User: How can a small protein grip a surface that mixes exposed leucines and aromatic rings with charged side chains? The target is a beta-galactosidase-like protein from Mycoplasmopsis.

Target sequence: MIFDSLKNIDKYQTKYPEVNHALSLLKEIKFDELKLGPNIINEAIKVVKLDFQDAYPELKFGEVHEKFVDIHVYGGTCDEIIYYDEDLHFTKDDILLEDLTYDLYLVKVKEYTNKIILKPNTFALFFPGEFHAPKISNQKFTKINKYVVKIKVN

Starting 85-residue minibinder: MSELEERMLRRAEAQLERAMRELDEERREELRKLKEIKMDADSGIVVFIFEDPDGGKAFIAILIDPEDEDEDAPAFVVFGRSRDR

Here is the predicted structure of the unmutated complex.
Amino acid sequence: MIFDSLKNIDKYQTKYPEVNHALSLLKEIKFDELKLGPNIINEAIKVVKLDFQDAYPELKFGEVHEKFVDIHVYGGTCDEIIYYDEDLHFTKDDILLEDLTYDLYLVKVKEYTNKIILKPNTFALFFPGEFHAPKISNQKFTKINKYVVKIKVN
Amino acid sequence: MSELEERMLRRAEAQLERAMRELDEERREELRKLKEIKMDADSGIVVFIFEDPDGGKAFIAILIDPEDEDEDAPAFVVFGRSRDR
């Protein structure tokens, strides 16, 4: 995983050309001009604009992808807690939902481990296999604006 | 299924029904196609899994405090779609 300020994007080069392209685009993209929902960039990259999303309490589950890299970008209103684990081991008994068409595993955990707080001008990148539980807040009735860049990697 | 799991499912189904009453008719019809229920009674989580007519799966996750003795207490209810994740 990577968590940093948007101004530090040039520090990062990954083994995935598609991800490096997406990181480059983040420097130039006018997020406020995107349409709500998916914005297709190319065959590998889309940017999803999400406004007024309900935040969750700690639900004791999160997401794993096998074929996509996710980049979460701060979208306004309030800070977002994202829990993560780069090395989570799980079994079939831990899977709450599996959707291979959309490359999604929802995985239960006994407790969360690591966290970041997505703040103005920051991003969080999760590689394939990395557990993440986004959209968490400890404040009731919190709405979250965010952008999620989804990059298909082979 | 254990007695604990049966109680948690009963509470979750009541919360699901309450949440469904607040949805419009189109959304309620979509959710009639329940595919699967997954639960963890120790953590108080129950996940109802449906077909998403726009592709993939939809889910309603319900978090119930297992220590709350009021079975009618509001639960935390989360709607999601695999295509949005």

Model: It has to cover the greasy groups while leaving the charges water or a partner. Here, binder strands lie against target Leu59, Phe61, Leu96, Leu97 and Leu106, while a binder loop reaches target Glu63, Asp99 and Tyr102. All structures and outcomes here are computed, not measured.

User: Each design builds on the running best, initially the starting sequence. Which way does binder Asp42 to Glu shift affinity?

Model: Neither way; predicted affinity is about unchanged. Neither acid makes steady contact with the target from this loop, so the swap is dropped.

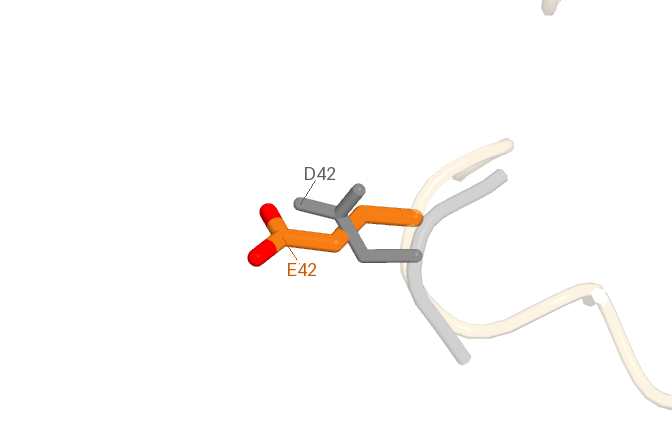
Asp42 to Glu, with no target residue near enough to draw; close-ups show old side chains gray, new ones orange and target residues blue. The close-ups each come from a single predicted structure, whose polar contacts are dashed; the text goes by what most predictions agree on, which may be fewer bonds.

User: True or false: Phe59 to Met, Phe76 to Leu and Phe79 to Val together strengthen binding.

Model: False; predicted binding is far weaker, with no reliable placement of the binder. Binder Phe59 originally rests on target Leu97 and Leu106, Phe76 on target Tyr56 and Pro57, and Phe79 grazes Tyr56. These strand rings vanish together, so none can be singled out.

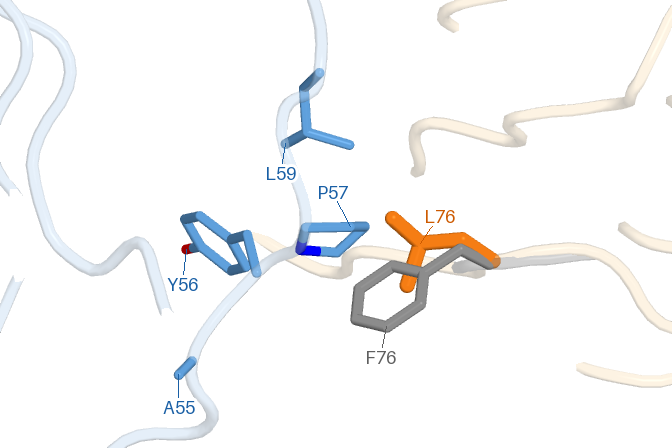
Phe76 to Leu, overlaid on the earlier pose beside target Tyr56, Pro57 and Leu59.

User: Does Phe59 to Leu alone weaken the interaction?

Model: Yes, greatly, in the prediction, and the binder again finds no dependable position. Leucine is still hydrophobic, so target Leu97 and Leu106 probably need the broad, flat face of a ring.

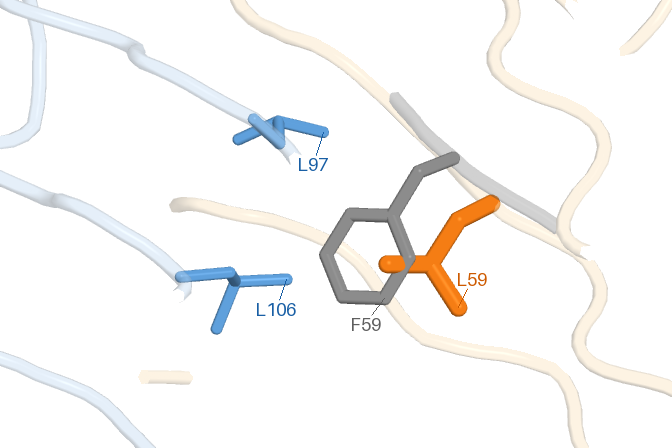
Phe59 to Leu beside target Leu97 and Leu106.

User: Is Ser82 to Val favourable?

Model: No, it is predicted to be strongly unfavourable. In the binder's loop, serine hydrogen-bonds to target Asp99 and touches Leu104. Valine gives up that bond and adds target Leu97 and Tyr102, but binder Lys57 loses its contact with Leu97 and its backbone bond to Asp99. The branched side chain may crowd its neighbours.

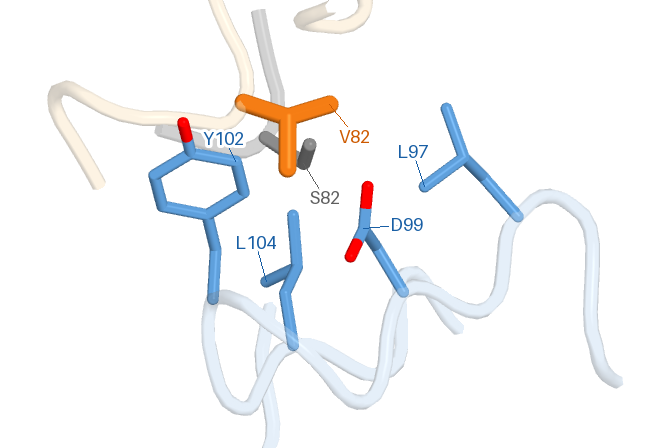
Ser82 to Val among target Leu97, Asp99, Tyr102 and Leu104.

User: Stronger or weaker with Asp54 to Glu, Leu63 to Phe and Arg83 to Pro?

Model: Much weaker, as modelled. Binder loop positions 54 and 83 stay near target Tyr102. On the strand, Phe63 keeps target Leu59 and reaches target Phe61, which binder Ala61 no longer touches. The ring may intrude, or proline may strain the loop.

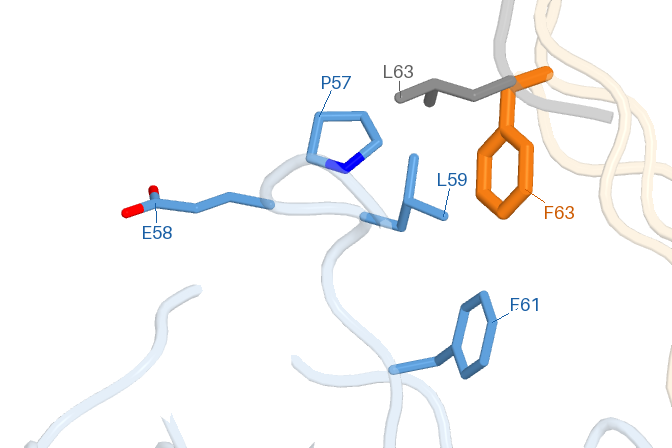
Leu63 to Phe near target Leu59 and Phe61.

User: Could Ile49 to Lys, Phe59 to Met and Ser82 to Arg weaken the interaction?

Model: Yes, it is likely far weaker, and no credible complex emerges. A charge replaces the isoleucine covering target Leu97, the neighbouring ring disappears, and a long side chain replaces serine beside target Asp99. Any of these could be responsible.

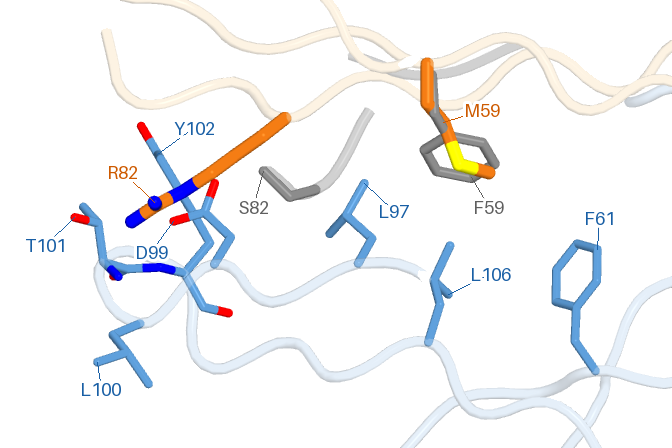
Phe59 to Met and Ser82 to Arg, overlaid on the earlier pose near target Leu97, Asp99, Tyr102 and Leu106.

User: Which way do Ile45 to Thr, Lys57 to Tyr and Phe76 to Ile move affinity?

Model: Sharply downward, the predictions say. On the binder's strands, Thr45 loses isoleucine's light touch on target Leu59, Phe61 and Leu96. Tyr57 keeps the backbone bond to target Asp99 but loses lysine's bond to the Glu98 backbone, and Ile76 leaves target Tyr56. The blame cannot be divided.

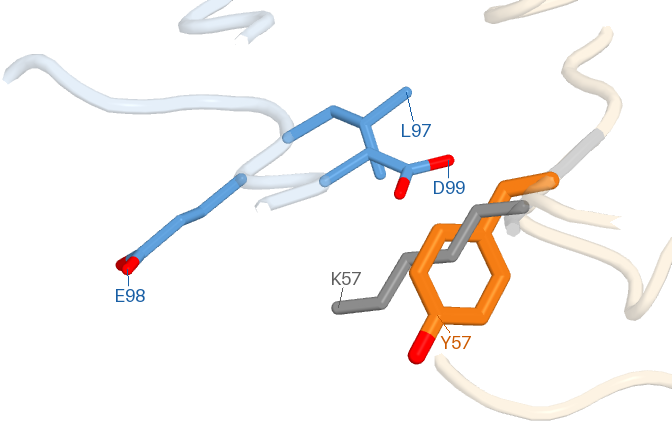
Lys57 to Tyr beside target Leu97, Glu98 and Asp99.

User: True or false: Arg85 to Gln strengthens binding.

Model: False; computed binding is essentially unchanged. The binder's last residue loses its salt bridge to target Glu63 and hydrogen bond to Tyr56, while still touching Leu104 and bonding through its backbone to Lys150. The charge seems dispensable, but the running best stands.

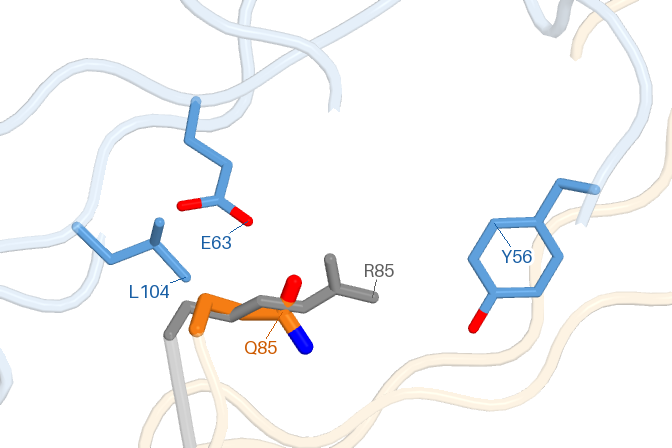
Arg85 to Gln near target Tyr56, Glu63 and Leu104.

User: Do Asp40 to Ser, Ile45 to Met and Phe76 to Leu weaken the interaction?

Model: No, it is predicted to be about the same. Ser40 hydrogen-bonds to target Lys108, whose salt bridge passes to binder Asp42. Met45 settles against target Leu59, Phe61 and Leu96, while Leu76 trades target Tyr56 for Leu59. Gains and losses may cancel, and none of these swaps is kept.

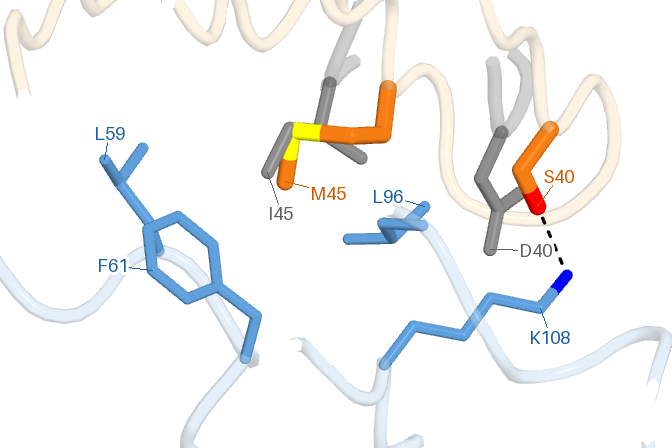
Ile45 to Met and Asp40 to Ser by target Leu59, Phe61, Leu96 and Lys108.

User: Are Met39 to Gln, Ile49 to Val and Phe76 to Gly favourable?

Model: Neutral in the prediction, so they are set aside. Binder position 39 has no steady target contact either way, and Val49 still covers target Leu97. Gly76 gives up target Tyr56 and Pro57, suggesting that this ring is expendable, though a new backbone bond from binder Phe79 to Tyr56 may compensate.

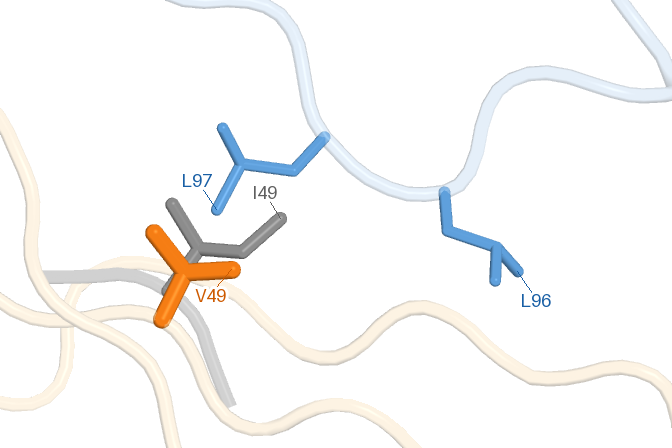
Ile49 to Val beside target Leu96 and Leu97.

User: Stronger or weaker with Lys57 to Gln?

Model: Neither; predicted binding is about equal. Glutamine loses lysine's packing on target Leu97 and Asp99, but keeps the hydrogen bonds to Glu98 and Asp99 and adds to those with Asp99. Hydrogen bonding may matter more than charge here. Lysine stays.

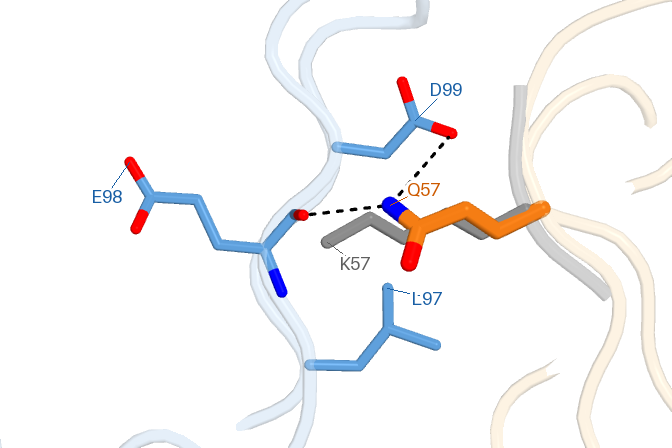
Lys57 to Gln beside target Leu97, Glu98 and Asp99.

User: Could Ile45 to Ala weaken the interaction?

Model: Yes, it likely does. Isoleucine brushes target Leu59, Phe61 and Leu96, whereas alanine only just reaches Leu59. Even loose cover over this greasy patch appears useful.

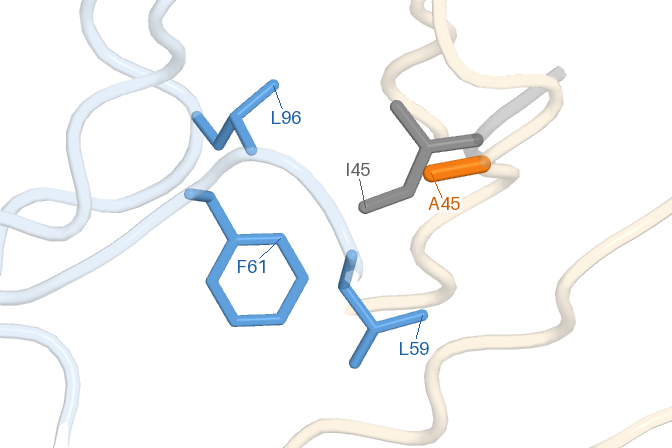
Ile45 to Ala near target Leu59, Phe61 and Leu96.

User: Which way does Ser82 to Ala shift affinity?

Model: Upward; affinity likely rises, and this becomes the running best. Alanine gives up the hydrogen bond to target Asp99 yet nestles against Asp99, Tyr102 and Leu104, while binder Ile45 closes on target Leu96. Valine loses that bond too, so the difference is probably size: a methyl fits where a branch does not.

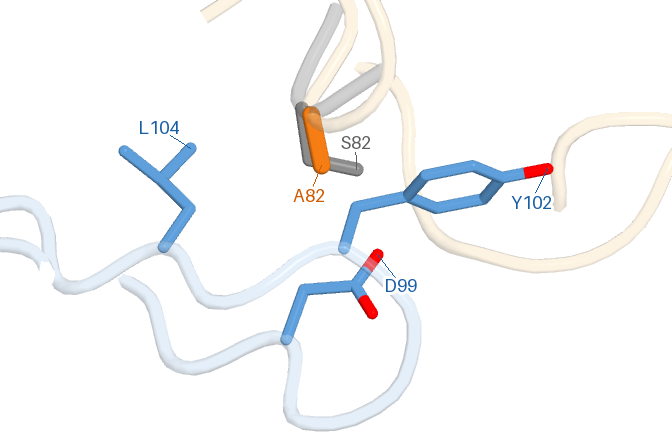
Ser82 to Ala among target Asp99, Tyr102 and Leu104.

User: True or false: Lys38 to Arg strengthens binding.

Model: False; modelled binding hardly changes. Both strand residues lie on target Leu96. Arginine adds a hydrogen bond to the backbone of target Ile95, perhaps worth little when water can supply the same. Lysine remains.

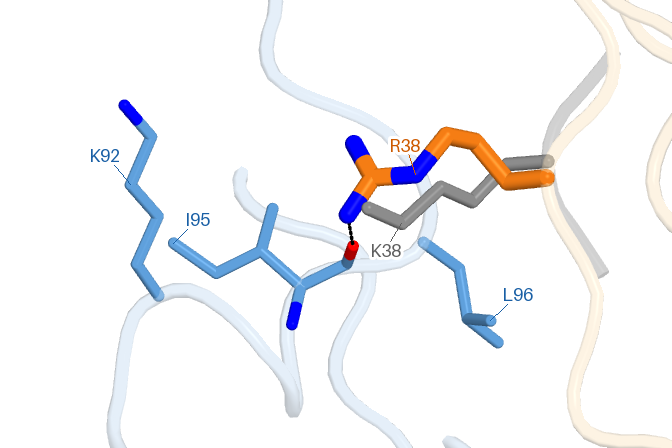
Lys38 to Arg near target Ile95 and Leu96.

User: Do Lys38 to Pro, Ile49 to Tyr and Leu63 to Phe weaken the interaction?

Model: Yes, severely, by prediction. Pro38 still touches target Leu96 and Tyr49 still touches Leu97, but proline suits strands poorly and tyrosine adds bulk. With Phe63, binder Ala61 again loses target Phe61. That repetition casts suspicion on the ring without isolating it.

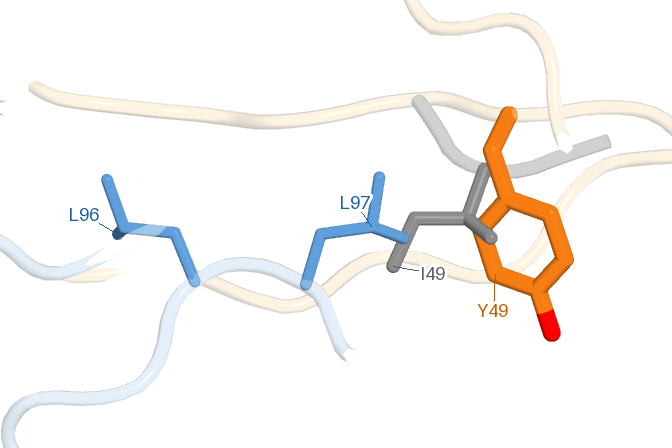
Ile49 to Tyr beside target Leu96 and Leu97.

User: Is Gly55 to Thr favourable?

Model: No, it is predicted to be highly unfavourable, leaving the binder's placement uncertain. This glycine has no steady target contact, so contacts don't explain the result. Its strand may need a backbone shape, or clearance, that threonine cannot provide.

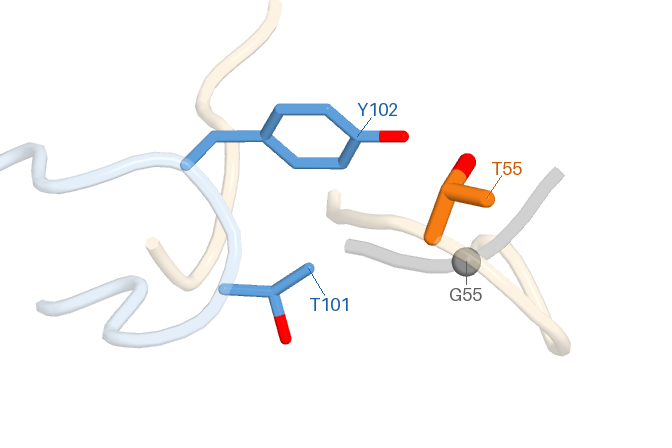
Gly55 to Thr, overlaid on the earlier pose near target Thr101 and Tyr102.

User: Stronger or weaker with Phe59 to Tyr, Phe76 to Thr and Arg85 to Gln?

Model: Stronger, as computed, and all three enter the running best. Tyr59 keeps a ring on target Leu97 and Leu106, while Thr76 merely skims target Pro57 and Leu59, where phenylalanine packs. Gln85 replaces the salt bridge to target Glu63 with a hydrogen bond and removes a positive charge near target Lys135. That may help, but this swap alone is neutral in the starting design, so no single change earns the credit.

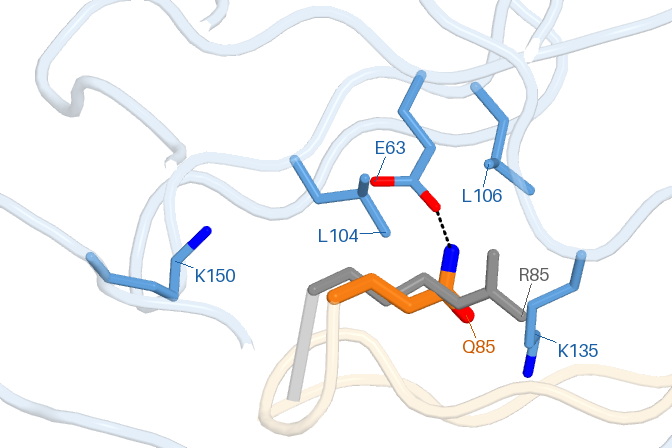
Arg85 to Gln near target Glu63, Leu104, Lys135 and Lys150.

User: Could Asp42 to Glu, Val47 to Met and Ile62 to Val weaken the interaction?

Model: Unlikely; predicted binding stays similar. Glu42 gains a salt bridge to target Lys110, Met47 spreads from target Leu96 onto Phe61, Leu97 and Leu106, and position 62 stays out of contact. The extra contacts bring no clear benefit, so these swaps are left out.

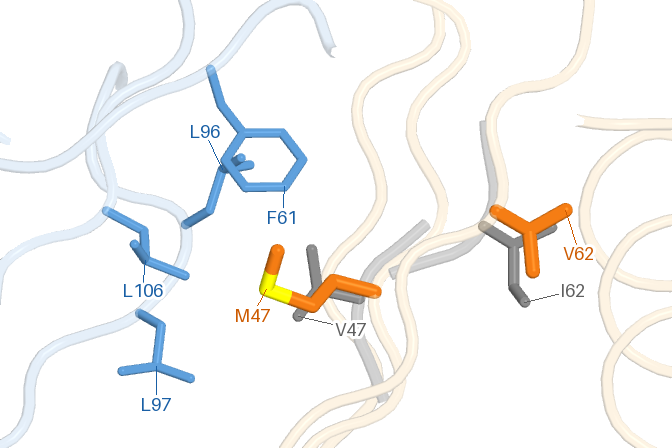
Val47 to Met and Ile62 to Val, with target Phe61, Leu96, Leu97 and Leu106.

User: Which design is best overall?

Model: The one carrying Phe59 to Tyr, Phe76 to Thr, Ser82 to Ala and Arg85 to Gln. It has a confidently modelled interface and is predicted to bind far better than the start.

Final sequence: MSELEERMLRRAEAQLERAMRELDEERREELRKLKEIKMDADSGIVVFIFEDPDGGKAYIAILIDPEDEDEDAPATVVFGRARDQ

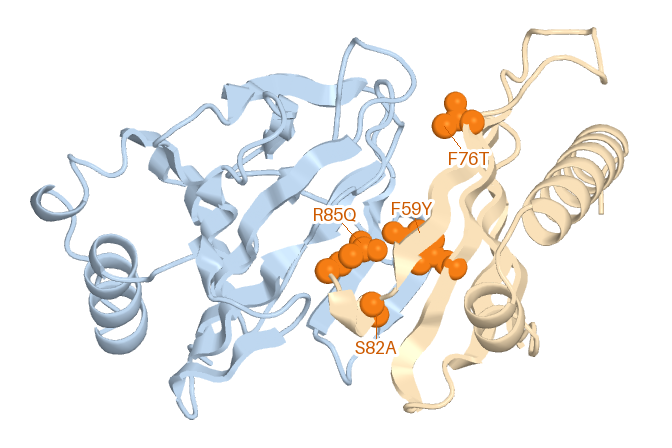
The final complex, with the target pale blue, the binder pale orange and side chains that differ from the start as orange spheres.

User: What does this target want from a binder?

Model: The predictions favor an aromatic ring at binder position 59 over target Leu97 and Leu106, and tiny alanine at 82 against target Asp99, Tyr102 and Leu104. Around these, they favor aliphatic side chains at binder 45, 47, 49 and 63, covering target Leu59, Leu96 and Leu97. Lysine or glutamine suits binder 57 for hydrogen bonding to target Glu98 and Asp99, and glutamine or arginine suits 85, while 76 needs no ring.

They disfavor leucine at binder 59, valine at 82, alanine at 45 and threonine in place of Gly55. Rings at 49 or 63 and prolines at 38 or 83 are suspect, though seen only in combinations. Extra polar contacts at the rim bring little predicted gain.